Client: A proline stands out in the target's site, in a loop studded with cysteines. What are we working with?

Consultant: The target is a thioredoxin domain-containing protein from Platyhelminthes, possibly just one domain of it. Every structure and binding effect here is a model's prediction, not an experimental finding.

Client: The target sequence is: MFVFNNYARVHNLIRSICKVSSFPVLSVRNITSKASETRFRRLQWGAVIGFSCLVAGGAFYMANDLAAEKKKAAKSYGTPSIGGDFNLIDHTGKRCTLASFRGKWLLIYFGFCRCPDICPEQIERLVEISDRIALTGNTKQQLVPIFLTVDYERDTPDVVAEYVQEFSPNLVGLTGTKEDIENVAKRYRIYYSAGPKDVDGDYIVDHTVVMYLIDPNGKFSNYYGQLKPVQEITRDILKQMKEFS

The starting design, a 63-residue minibinder, is: SEEKERALEAEYQYRYRLMQKGLRRLARLIAAGKVSKETGKEMKRRIKAHFVMAVANFAEAIA

How do they meet?

Consultant: Two binder helices and their connecting loop surround that proline, the target's Pro116. The first helix faces the target's Glu121, Glu124 and Glu166, while the loop and second helix reach its Asp117 and the stretch from Asp198 to Asp206. Each step makes replacements in the baseline, the best binder so far, and is judged against it.

Client: Hypothetically, would L26R with S36Q make binding worse or better?

Consultant: Far worse, the prediction says. In the baseline, Leu26 of the first helix rests on the target's Pro116, and loop residue Ser36 hydrogen-bonds to the target's Asp198 and the backbone of Asp202. A charge beside the proline or a longer side chain in that loop could be disruptive, but the variant has no reliable placement to examine. Both replacements are dropped.

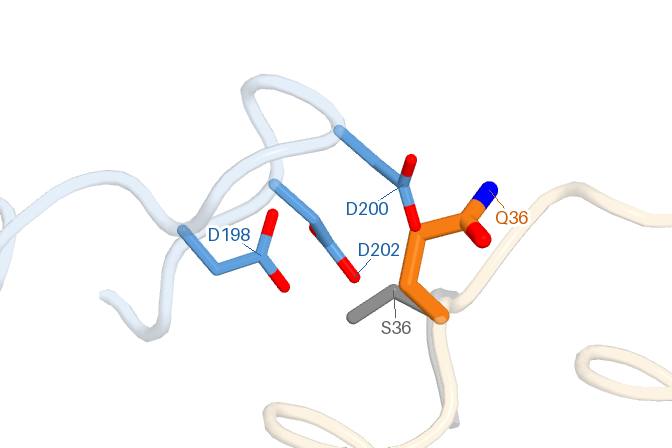
S36Q, laid onto the earlier pose near the target's Asp198, Asp200 and Asp202, with the old side chain gray, the new one orange and target residues blue. Here and below, any dashes link polar atoms that lie close in one sampled model; only those that persist from model to model count as bonds in the text.

Client: Should G22A, R25M and R28N together be considered a downgrade?

Consultant: No, essentially a lateral move in predicted binding. All lie in the first helix. Ala22, like the glycine, only grazes the target. Arg25 lies against the target's Pro116 and Pro120 and forms a salt bridge with Glu166, whereas Met25 settles against Tyr163, Glu166 and Phe167. Asn28 loses its own bridge to Glu166. The binder shifts, and new nonpolar contact may offset the lost charge pairs. The baseline stays.

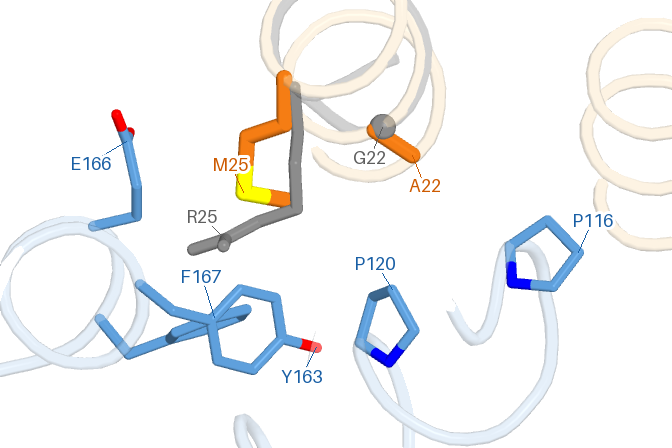
R25M and G22A with the target's Pro116, Pro120, Tyr163, Glu166 and Phe167.

Client: Your verdict on K21M with L26I: a help, a hindrance, or neither?

Consultant: A large predicted hindrance. Methionine cannot keep the salt bridge from Lys21, in the first helix, to the target's Glu124. Isoleucine branches closer to the backbone than Leu26 and may fit differently against the target's Pro116. With no dependable pose, I cannot divide the blame, and neither is kept.

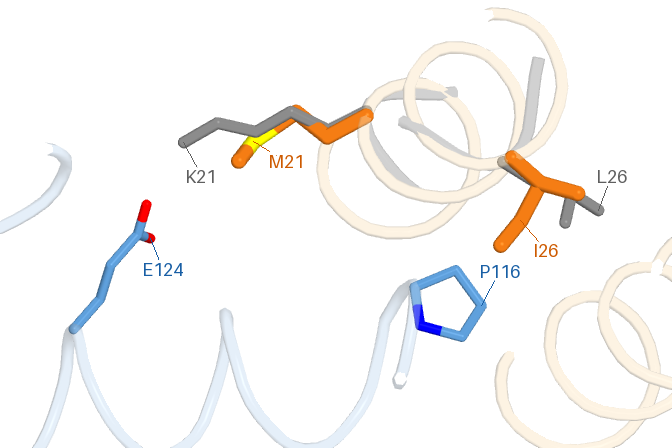
K21M and L26I, laid onto the earlier pose beside the target's Pro116 and Glu124.

Client: Rate K21N with L26H as positive, negative, or null for affinity.

Consultant: Null, most likely, by the prediction. Neither new residue holds a lasting contact, but the binder moves, and its Arg17 now pairs with the target's Glu124. So neither Lys21 nor Leu26 is indispensable, and losing their contacts cannot by itself explain the earlier setbacks. The baseline is unchanged.

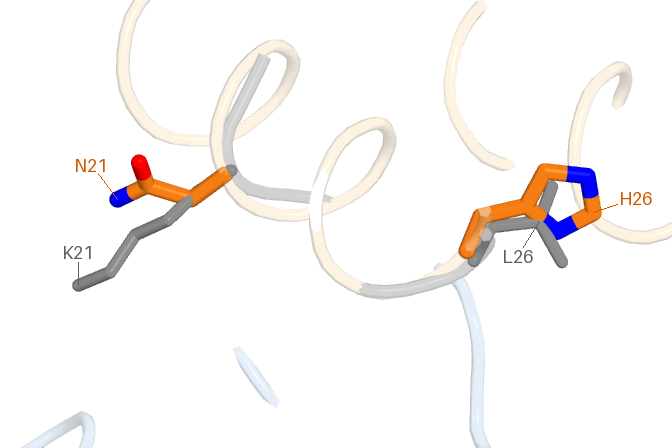
K21N and L26H, with no target residue close enough to be drawn.

Client: Would E11Y, L29M and H50R make binding worse or better?

Consultant: Far better, as modelled. In the first helix, position 11 has no stable contact either way, and Met29 lies against the target's Arg114 and Pro116 just as leucine does. In the second helix, His50 hydrogen-bonds to the target's Asp117, while Arg50 forms salt bridges with both Asp117 and Glu121 and still touches Ile118. A long, positive side chain suits that acidic patch and is the likeliest cause, though it is not isolated. All three enter the baseline.

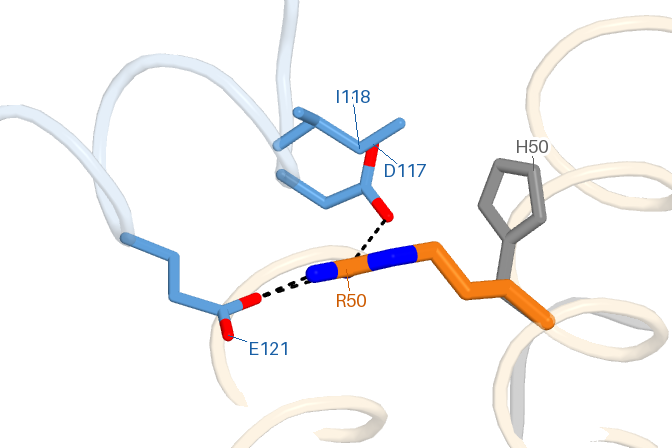
H50R with the target's Asp117, Ile118 and Glu121.

Client: Is L18R with A56E a downgrade from that?

Consultant: No, a predicted upgrade. Leu18, in the first helix, now only brushes the target's Glu121. Arg18 lies along it and forms a salt bridge with Glu124, plausibly a better match for these acids. Glu56, in the second helix, adds just a faint touch on the target's Ile14, so I suspect the arginine matters more. Both are carried forward.

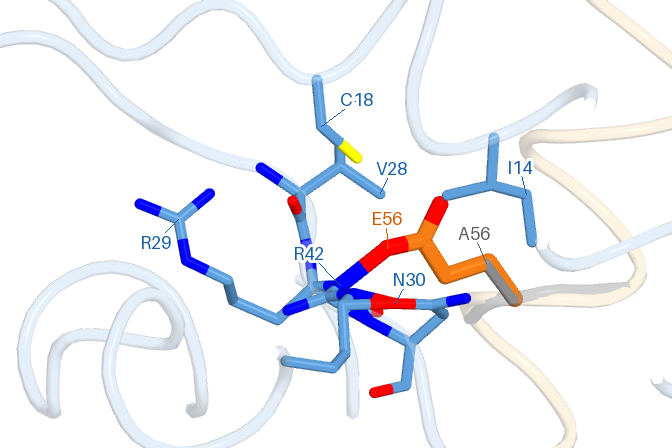
A56E with the target's Ile14, Cys18, Val28, Arg29, Asn30 and Arg42.

Client: Do Y16R and G22K help, hinder, or neither?

Consultant: They hinder predicted binding, and badly. Both are in the first helix, where position 16 stays off the target. Unlike the glycine, Lys22 forms salt bridges with the target's Asp117 and Glu121. But the binder shifts, Arg15 loses the target's Glu121, and Arg18 swaps Glu124 for Glu121. The lysine may be crowding acids that already have partners, at a spot that has accommodated glycine and alanine. Neither is kept.

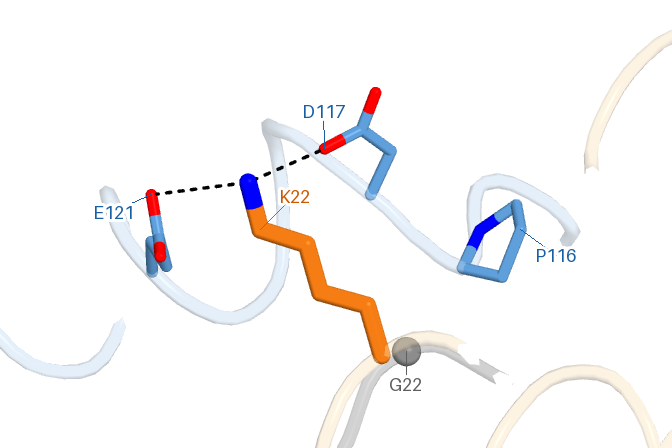
G22K with the target's Pro116, Asp117 and Glu121.

Client: How do you rate R18N with A59L for affinity?

Consultant: Negative, most likely, in the model. Short, neutral Asn18 only skims the target's Asp117 and Glu121, and the bridge to Glu124 is gone. In the second helix, Leu59 loses alanine's faint contact with the target's Ile31. The missing charge and reach at position 18 seem the better explanation. The baseline stands.

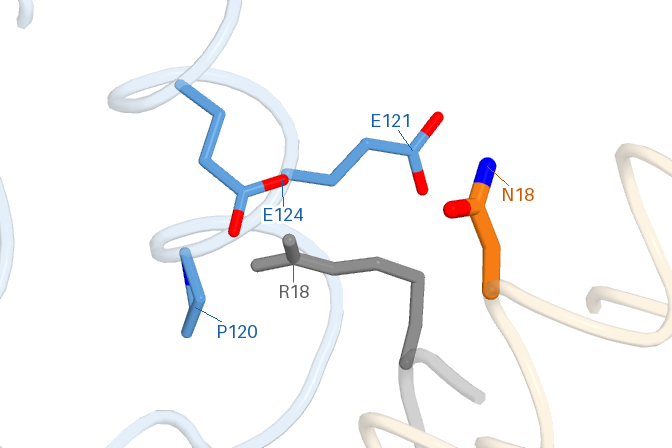
R18N with the target's Pro120, Glu121 and Glu124.

Client: Suppose we make R15K and N57E. Worse or better?

Consultant: Worse, according to the prediction. Lys15, in the first helix, keeps arginine's salt bridge to the target's Glu121. Glu57, in the second, grazes the target's Leu227, where asparagine has no regular contact. The binder shifts, but these contacts don't explain the decline. Both are discarded.

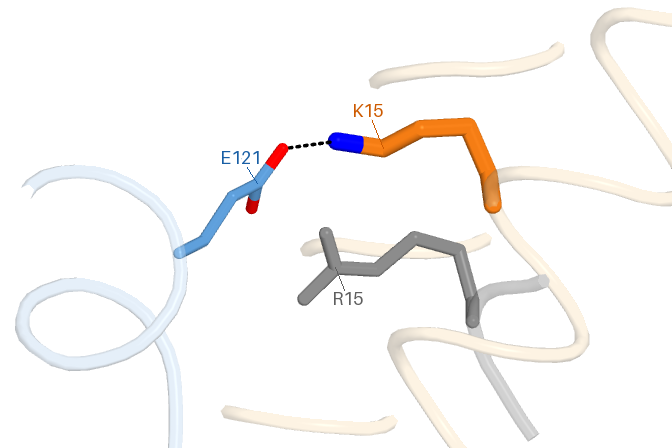
R15K with the target's Glu121.

Client: Should E5P with R50D count as a downgrade?

Consultant: Yes, a large predicted downgrade. Asp50 gives up the bridges to the target's Asp117 and Glu121 and puts a negative charge beside Asp117, which should repel it. The binder's Arg15 and Arg18 also lose their bridges to Glu121 and Glu124, though Arg18 picks up Glu121. Pro5 loses glutamate's contact with the target's Ser33 and may disturb the first helix, so the charge reversal need not be the whole story. Neither is adopted.

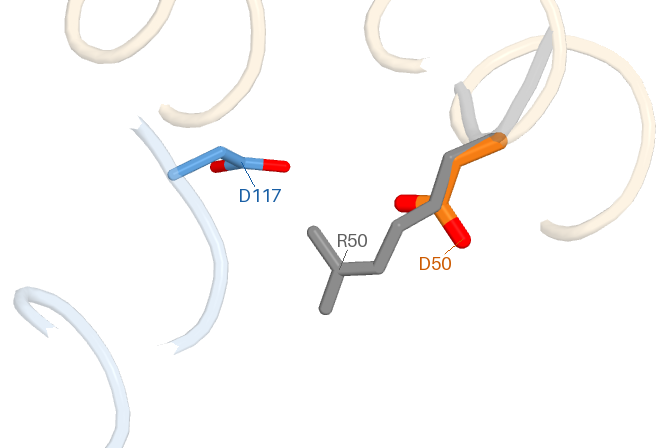
R50D with the target's Asp117.

Client: What is your verdict on Y11F, R25K and V52P?

Consultant: A predicted hindrance. Phe11 stays clear of the target, like tyrosine, and Lys25 keeps arginine's contacts with the target's Pro116, Pro120 and Glu166. Pro52 loses valine's contact with the target's Ile14 and may kink the second helix. That would fit Ile47 in the same helix leaving Pro116, and Arg50 losing Glu121. We keep the baseline.

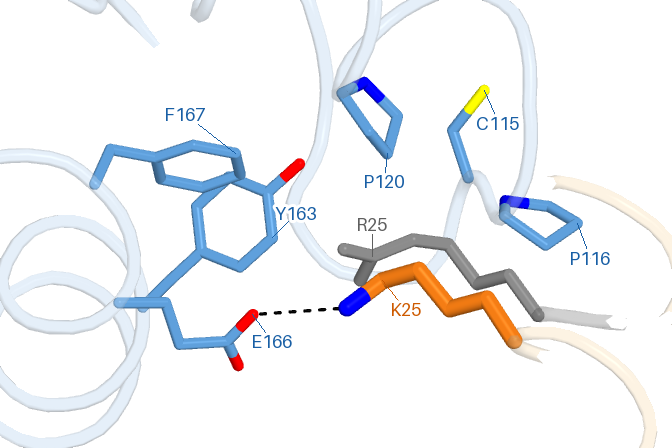
R25K with the target's Cys115, Pro116, Pro120, Tyr163, Glu166 and Phe167.

Client: Rate E38D with M53I: positive, negative, or null?

Consultant: Most likely null for predicted affinity. Both are in the second helix. Glu38 sits against the target's Asp198, like charge against like, while the shorter Asp38 only brushes Asp198 and Val199. Less repulsion may be balanced by less contact. Position 53 has no firm contact before or after, and the baseline stays.

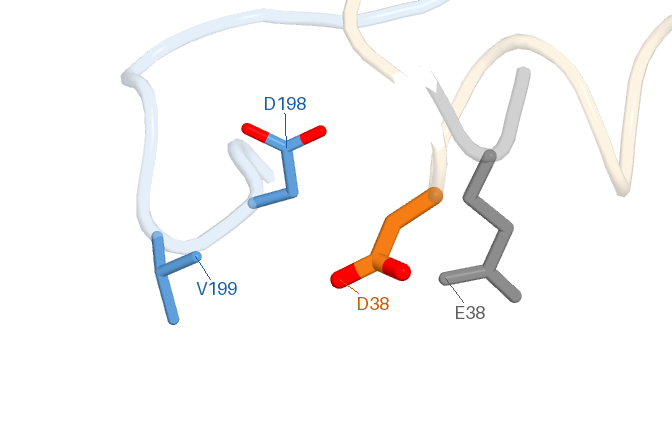
E38D with the target's Asp198 and Val199.

Client: Would R25K with E60K leave binding worse or better?

Consultant: Worse, as computed. Lys25 again keeps the target's Pro116, Pro120 and Glu166, and position 60, late in the second helix, is off the interface with either residue. The contacts offer no explanation. Both lysine variants at position 25 fall behind, which hints that arginine fits better, but each has other replacements, and the methionine variant holds level. Neither is retained.

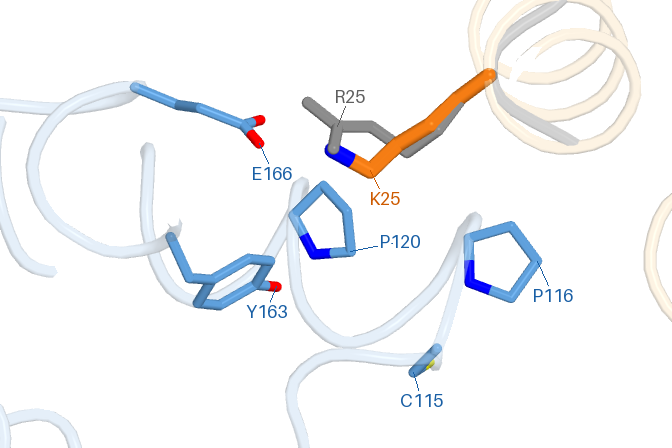
R25K with the target's Cys115, Pro116, Pro120, Tyr163 and Glu166.

Client: Is R18G with M53L a downgrade?

Consultant: Yes, a predicted downgrade. Gly18 has no side chain to lie along the target's Glu121 or reach Glu124, and merely grazes Asp117. The binder's Arg15 loses its bridge to Glu121 too, while Leu53 stays off the target. Glycine may also loosen the helix, but the common thread with leucine and asparagine here is the absence of a long positive side chain. Both are set aside.

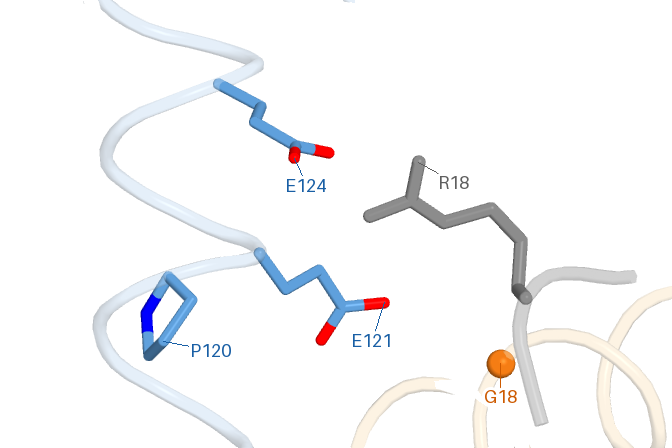
R18G with the target's Pro120, Glu121 and Glu124.

Client: And I47F, E56A and F58M: a help, a hindrance, or neither?

Consultant: A severe hindrance in the prediction. All lie in the second helix. In the baseline, Ile47 fits against the target's Pro116 and Asp117, Glu56 skims its Ile14, and Phe58 has no persistent contact with it. A bulky ring at position 47 may not fit, or losing Phe58 may unsettle the binder itself. The variant has no trustworthy pose to decide this, and none is kept.

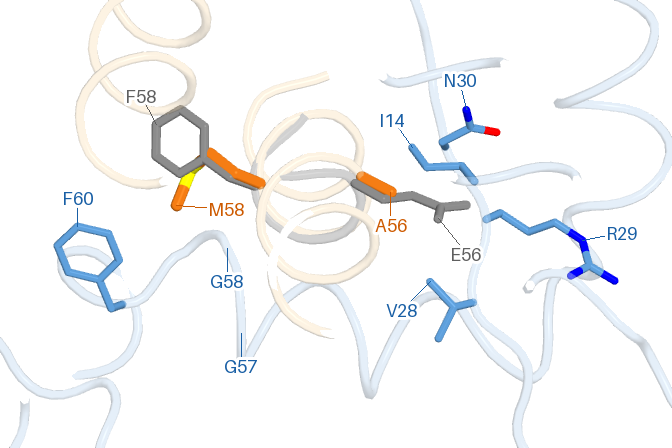
E56A and F58M, laid onto the earlier pose near the target's Ile14, Val28, Arg29, Asn30, Gly57, Gly58 and Phe60.

Client: Which design comes out best overall?

Consultant: The one carrying E11Y, L18R, L29M, H50R and A56E. It is predicted to bind far better than the start, with a confidently modelled interface. Its sequence is: SEEKERALEAYYQYRYRRMQKGLRRLARMIAAGKVSKETGKEMKRRIKARFVMAVENFAEAIA

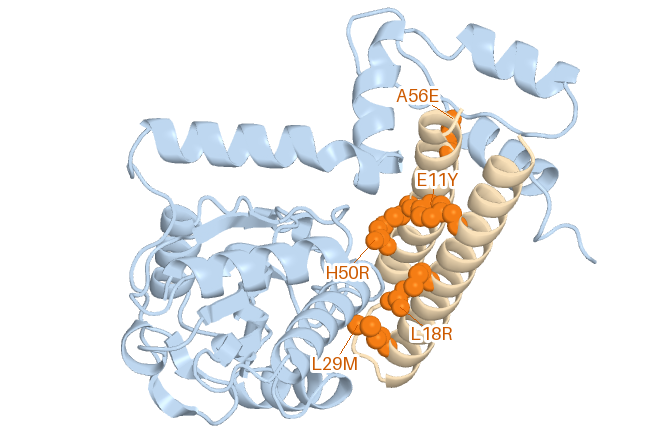
The whole final complex, with the target pale blue, the binder pale orange and side chains that differ from the start as orange spheres.

Client: So what does this target want from a binder?

Consultant: The predictions favor long positive side chains facing its acids. Above all, that means arginine at binder position 50 for the target's Asp117 and Glu121, and at 18 for Glu121 and Glu124. The binder's Arg15, Lys21, Arg25 and Arg46 extend the pattern to the target's Glu121, Glu124, Glu166 and Asp206, respectively.

Around the target's Pro116, the favored design places flexible or branched nonpolar side chains: Leu26, Met29, Met43 and Ile47. Its small polar Ser36 and Thr39 hydrogen-bond to the target's Asp198.

Since the replacements come in groups, the cautions are inferences. The predictions argue against an acid at binder position 50, a short neutral residue at 18, proline within the helices, and lysine in place of arginine at 15 or 25. They also favor keeping position 22 small, because an added salt bridge may cost more than it brings if it displaces its neighbors.